Biochemist: How does a small helical protein grip an exposed beta sheet, where oily side chains lie beside polar loops that water already satisfies? That is the problem on the arginine repressor from a Chloroflexota bacterium.

The target sequence is: MSKRKRQEAILSLIAKHQIATQEELVERLSRVGMPTTQATVSRDIAELGLVRIGGPESHYGKPSEGLGAASPGGREDRLRRLLRDLPLTVRRGQGIAVLTTTPGSANSIASAIDAVAWPEVIGTLAGDDTIFVALELHPRAYGGLAQRLAGLGAYVQPED

The starting 64-residue minibinder is: MSWEEKERRLRELFRREFGFDEERLGRLYEAFKERYPDPEVAVEAFERFYNGIVAYFKEKRRRQ

Co-folded model of the target and the binder:
Amino acid sequence: MSKRKRQEAILSLIAKHQIATQEELVERLSRVGMPTTQATVSRDIAELGLVRIGGPESHYGKPSEGLGAASPGGREDRLRRLLRDLPLTVRRGQGIAVLTTTPGSANSIASAIDAVAWPEVIGTLAGDDTIFVALELHPRAYGGLAQRLAGLGAYVQPED
Amino acid sequence: MSWEEKERRLRELFRREFGFDEERLGRLYEAFKERYPDPEVAVEAFERFYNGIVAYFKEKRRRQ
């Protein structure tokens, strides 16, 4: 069994699943026909440069996705802290989300949203009190974003 | 026209119509390209975002 094929399988599995332990990775490799040991997986993780991403519910990921940036959980906590002091209203625009906040604060909140890297969000543009969110081309993208922001303390404006 | 020329035109239009700086627009457009490897889809998604902002300002002007 080729080490290269095993390592490719590891990369594929961590891209599809949030795998929290080496034991789980060993089990998933066995399910796809690549039985191995935890010692072998530990070496593979080191050779591939994989790191733990996230806080208490961490999972393995590529260093390029985590290197030089806070974990996704830490970036979300930072946004949560901003929203404690800065009210945010969320509403649906035509193919975008429109967020409004305290004058002068839009850029800080927009930057914090970009840093979380939610799948619903392509990116943001901000003025003084308004943020335009570029939504993923998925019909549920606005709803998903609105739910995430509501969970962080934003007010989601009811739709007419 | 080439994909790069479409990108340049859309970024210039965004900057001219709304005053956003080119560096922020450039980073945003790169985010669209990362999300949508097919350049036709990336341009379409960026145009959709532009049109949504146009609609927002048209609605805001109507309220005034």

Structural biologist: The structures and binding outcomes here are all computed predictions, not measurements. Every swap is in the binder, and each mutant is compared with the template, the best design so far.

Biochemist: Consider p.Leu28Tyr + p.Gly52Phe. Leu28 in helix 2 rests on target Gly123 and Leu125, while Gly52 in helix 3 grazes target Gln94 and Ile96. Does the pair raise, lower or preserve binding?

Structural biologist: It lowers predicted binding sharply, leaving no reliable placement on the target. Both swaps add bulk, so crowding is plausible, but neither can be blamed individually.

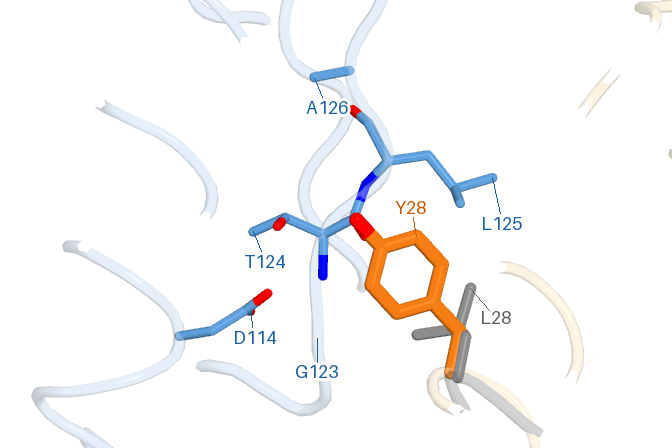
Swap p.Leu28Tyr is overlaid on the template's pose, old side chain gray and new orange, with target Asp114, Gly123 and Leu125 among the residues in blue. Dashes in these pictures mark polar contacts in a single prediction; the text goes by what most predictions agree on, which may be fewer bonds.

Biochemist: Val41 in helix 3 brushes target Leu137. Does p.Val41Leu cost us anything?

Structural biologist: No, modelled binding holds, and the template stays. Leucine also only brushes that residue, so its extra carbon probably buries little.

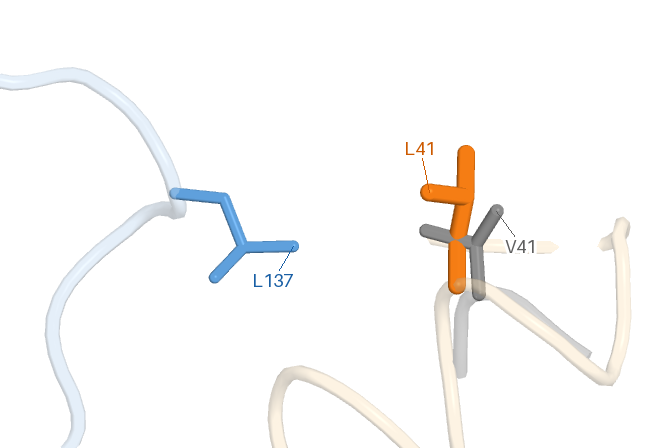
Swap p.Val41Leu is shown with target Leu137.

Biochemist: Arg48 in helix 3 lies against target Leu137. Does p.Arg48Glu give better affinity than the template?

Structural biologist: No, predicted affinity is about equal, so arginine stays. Glutamate keeps the contact, suggesting that the side chain's carbon stem matters more than its charge.

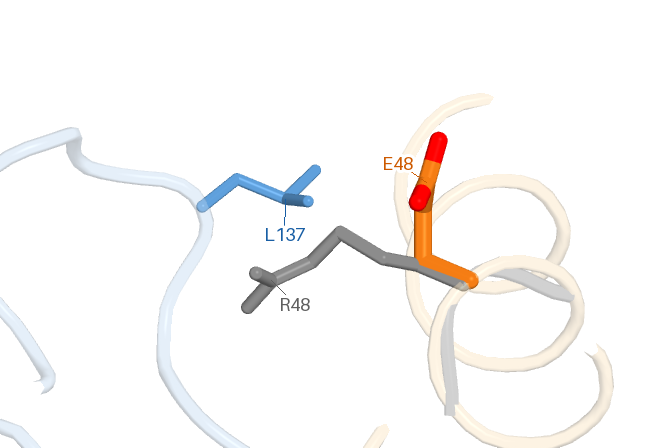
Swap p.Arg48Glu is shown with target Leu137.

Biochemist: Phe14 in helix 1 touches target Leu125. Is binding lost with p.Phe14Val?

Structural biologist: No, it's preserved in the prediction, and the template is unchanged. Valine hardly reaches that leucine, and binder Phe20 loses its contacts. Binder Phe18 may compensate by settling onto target Ala126, Gly127 and Thr130.

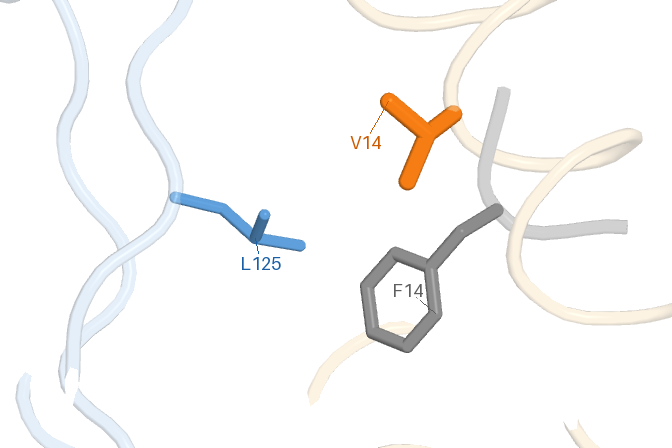
Swap p.Phe14Val appears beside target Leu125.

Biochemist: Phe20, in the loop after helix 1, covers target Leu125 and Phe132. With p.Phe20Pro, would the complex be more or less stable?

Structural biologist: About equally stable, as modelled, so proline isn't adopted. It makes no lasting target contact, but binder Phe18 again may fill in, reaching target Gly127 and Phe132.

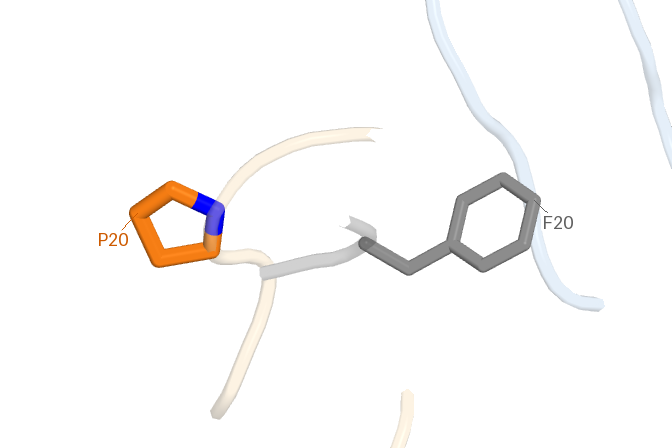
Swap p.Phe20Pro has no target residue near enough to draw.

Biochemist: In helix 3, Phe49 spans target Ile96, Leu125, Phe132, Val133 and Ala134, and Phe57 meets target Phe132. What is the impact of p.Phe49Trp + p.Phe57Val on binding strength?

Structural biologist: Predicted strength decreases greatly. Trp49 loses target Phe132 and Val133, Val57 has no stable contact, and binder Phe20 also leaves target Phe132. Uncovering that aromatic ring probably hurts, though the two swaps' effects can't be separated.

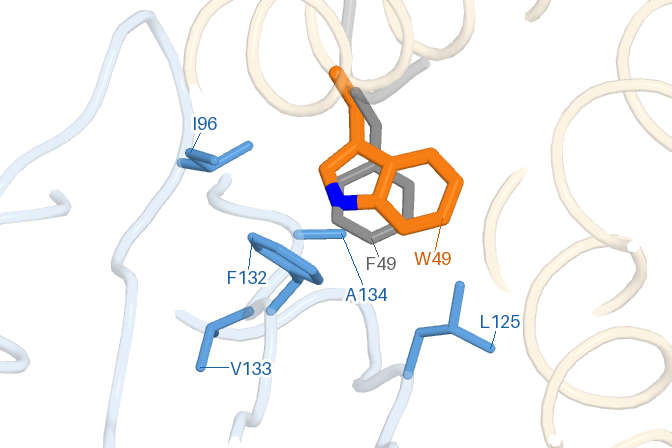
Swap p.Phe49Trp is shown with target Ile96, Leu125, Phe132, Val133 and Ala134.

Biochemist: Consider p.Arg15Val + p.Arg24Asp. Arg15 in helix 1 has no consistent target contact, and Arg24 in helix 2 skims target Asn107, Thr124 and Ala126. Is binding raised, lowered or preserved?

Structural biologist: Predicted binding is raised, and this mutant becomes the template. Val15 stays off the target and Asp24 only grazes target Leu125, so contacts don't explain the gain. Reduced positive charge might help, but neither swap can take the credit alone.

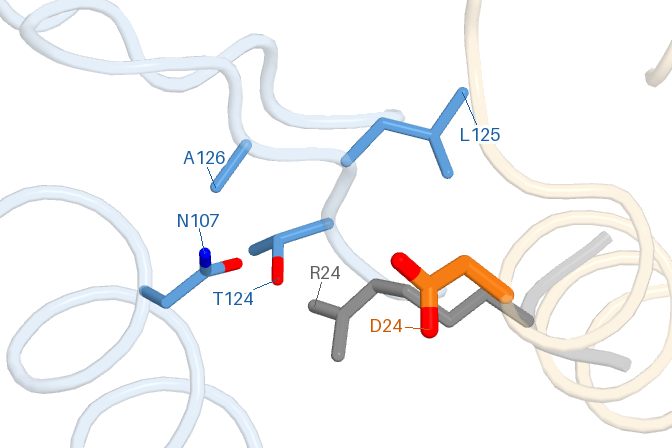
Swap p.Arg24Asp appears with target Asn107, Thr124, Leu125 and Ala126.

Biochemist: Back to Arg48, against target Leu137. Does p.Arg48Val cost us anything?

Structural biologist: Yes, predicted binding falls. Valine touches target Gly95 instead, and although binder Glu44 picks up target Leu137, binder Tyr36 loses its hydrogen bond to target Glu136. Short, branched valine may lack the reach of arginine or glutamate, and it suits helices less well.

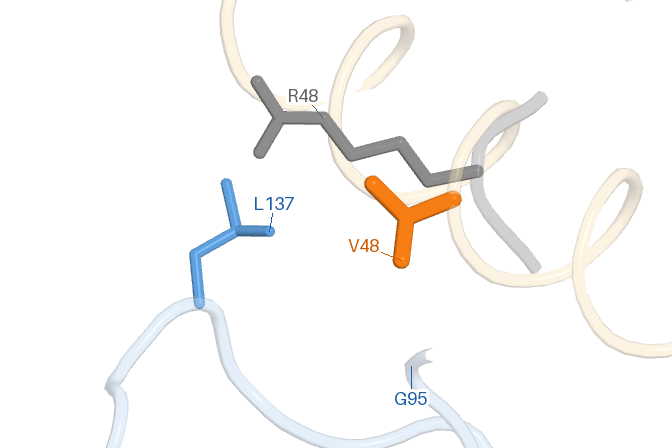
Swap p.Arg48Val is shown with target Gly95 and Leu137.

Biochemist: Phe18 in helix 1 makes no persistent target contact in this template. Does p.Phe18Leu give better affinity?

Structural biologist: No, computed affinity is about equal, and phenylalanine stays. Leucine doesn't engage the target either, so there is probably little to gain or lose.

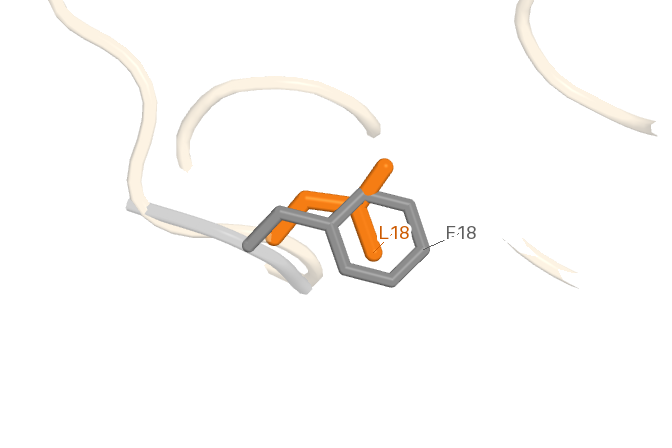
Swap p.Phe18Leu appears with no target residue in drawing range.

Biochemist: Loop residue Tyr36 contacts target Ile122, Glu136 and Leu137, hydrogen bonding to the glutamate and the leucine's backbone. Is binding lost with p.Tyr36Leu?

Structural biologist: No, it's predicted to be preserved, leaving the template as it is. Leucine merely brushes target Ile122. Those hydrogen bonds may add little over bonds to water, which also makes the lost one a weak explanation for p.Arg48Val.

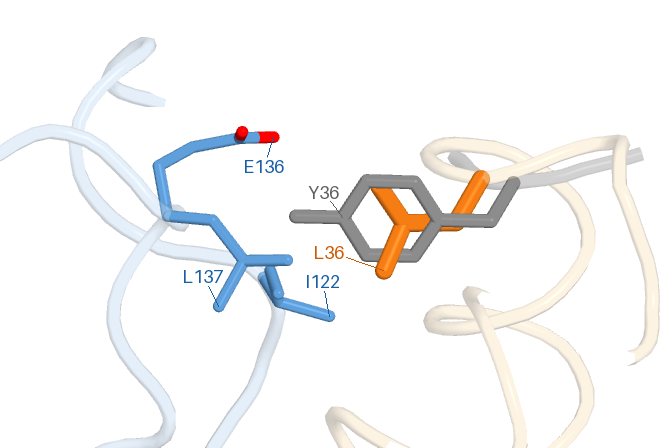
Swap p.Tyr36Leu is shown with target Ile122, Glu136 and Leu137.

Biochemist: Ile53 in helix 3 presses on target Phe132. With p.Ile53Asp, would the complex be more or less stable?

Structural biologist: Far less stable in the prediction, with no dependable bound arrangement. The likely penalty comes from stripping water off a carboxylate to place it against a nonpolar ring.

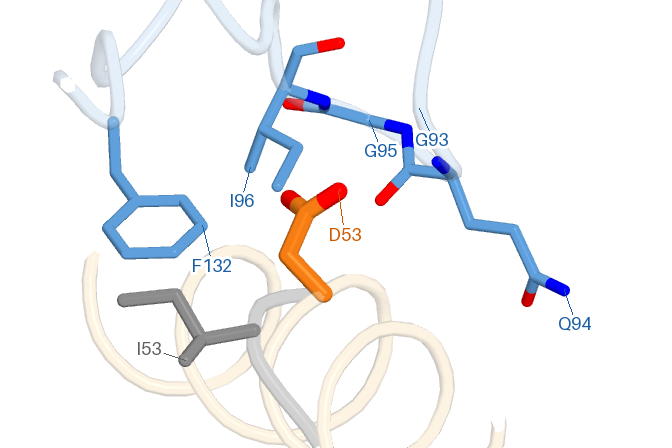
Swap p.Ile53Asp is overlaid on the template's pose near target Gln94, Ile96 and Phe132.

Biochemist: Gly52 only just reaches target Gln94 and Ile96. What is the impact of p.Gly52Ser?

Structural biologist: Modelled binding strength is unaffected, so glycine stays. Serine hydrogen bonds to the backbone of target Gln94 and leans on target Ile96. Binder Tyr36 loses both its hydrogen bonds, so small gains and losses may cancel.

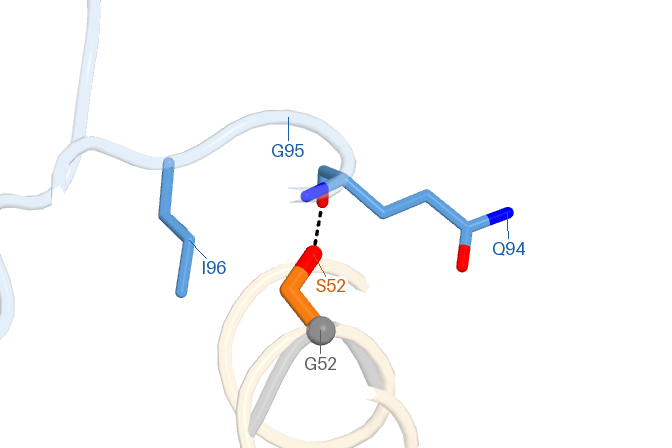
Swap p.Gly52Ser appears with target Gln94, Gly95 and Ile96.

Biochemist: Consider p.Ala31Phe, where the helix 2 alanine touches target Ile122. Does it raise, lower or preserve binding?

Structural biologist: It preserves predicted binding and isn't carried forward. The ring keeps target Ile122 and adds target Asp114, a charged partner that probably offers little hydrophobic reward.

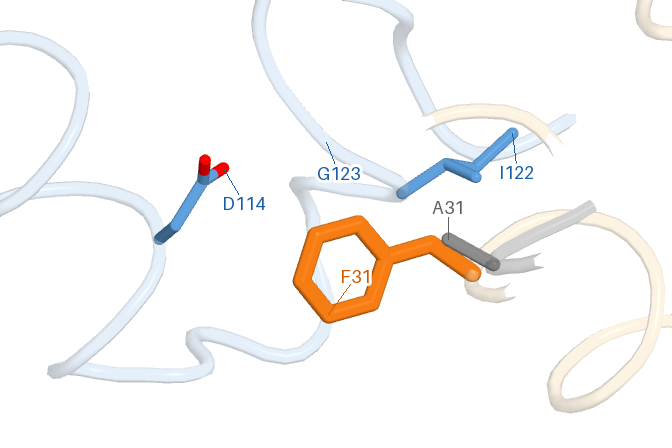
Swap p.Ala31Phe is shown with target Asp114, Ile122 and Gly123.

Biochemist: Take Gly52 again, lightly touching target Gln94 and Ile96. Does p.Gly52Ala cost anything?

Structural biologist: No, computed binding holds, and the template stands. The methyl meets target Ile96, while binder Tyr36 leaves target Leu137 and binder Ala55 leaves target Gln94. As with serine, there seems to be room for a small group but no net benefit.

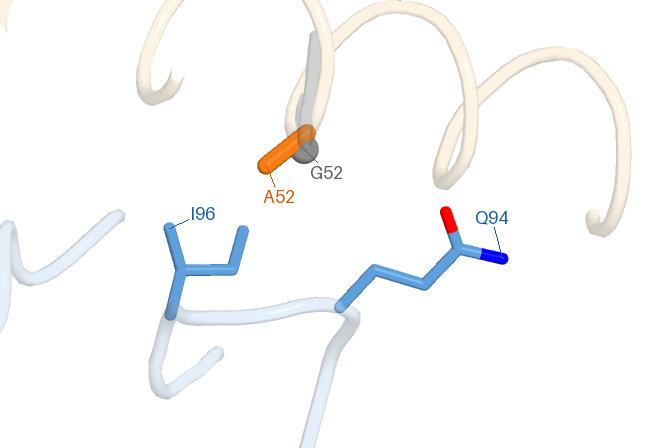
Swap p.Gly52Ala appears beside target Gln94 and Ile96.

Biochemist: Phe20 still lies on target Leu125 and Phe132. Does p.Phe20Ala give better affinity than the template?

Structural biologist: Yes, better predicted affinity, making this the new template. Alanine retains only target Leu125, which binder Leu25 and Leu28 stop touching, so contacts don't account for the improvement. Perhaps the loop settles more easily without a bulky ring or proline's rigidity, though the proline mutant has a different template.

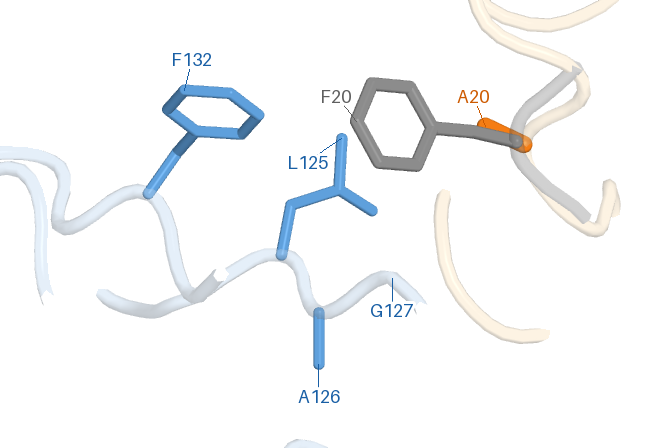
Swap p.Phe20Ala is shown with target Leu125, Ala126, Gly127 and Phe132.

Biochemist: Phe14 rests on target Leu125, while Phe18 has no regular target partner. Is binding lost with p.Phe14Leu + p.Phe18Leu?

Structural biologist: Yes, predicted binding declines steeply. Leu14 shifts to target Phe132, Leu18 reaches target Ala126, Gly127 and Phe132, and binder Leu25 regains target Leu125, so a shortage of contacts isn't the explanation. Earlier templates tolerate losing either ring. With Phe20 already gone, removing both may undermine the binder's own packing.

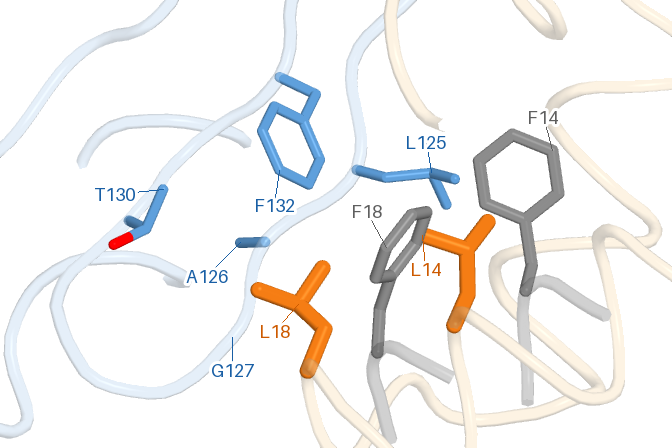
Swaps p.Phe14Leu + p.Phe18Leu appear with target Leu125, Ala126, Gly127, Thr130 and Phe132.

Biochemist: Which design is best overall?

Structural biologist: The one carrying p.Arg15Val + p.Phe20Ala + p.Arg24Asp. It is predicted to bind far better than the starting design, with a confidently modelled interface.

Its sequence is: MSWEEKERRLRELFVREFGADEEDLGRLYEAFKERYPDPEVAVEAFERFYNGIVAYFKEKRRRQ

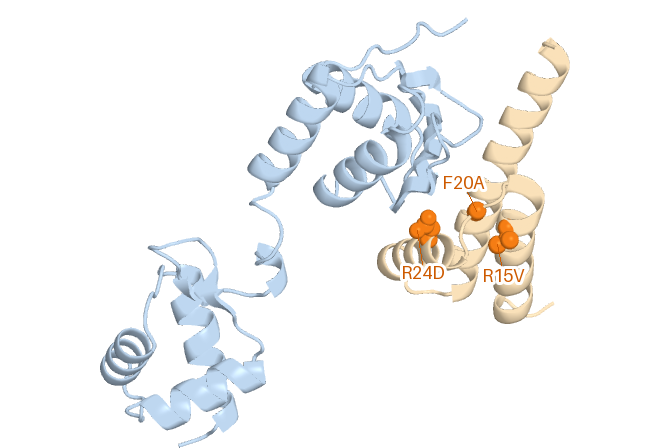
The final complex shows the target in pale blue and the binder in pale orange, with side chains that differ from the start as orange spheres.

Biochemist: So what does this target want from a binder?

Structural biologist: The predictions favor a hydrophobic cover for its sheet. Binder Phe49, Ile53, Tyr56 and Phe57 gather around target Phe132, and binder Phe14 and Ala20 meet target Leu125. Binder Phe32 covers target Ile122 and Ala134, while binder Arg35 forms a salt bridge to target Glu136 and hydrogen bonds to the backbone of target Pro119 and Val121. No mutant tests binder positions 32, 35 or 56.

Elsewhere in the binder, the predictions favor alanine at 20, Val15 together with Asp24, and arginine or glutamate over valine at 48. Small residues fit at 52, and positions 31, 36 and 41 tolerate the swaps tried. They argue against aspartate at 53, enlarging 28 and 52 together, pairing Trp49 with Val57, and removing the rings at 14, 18 and 20 all in one design.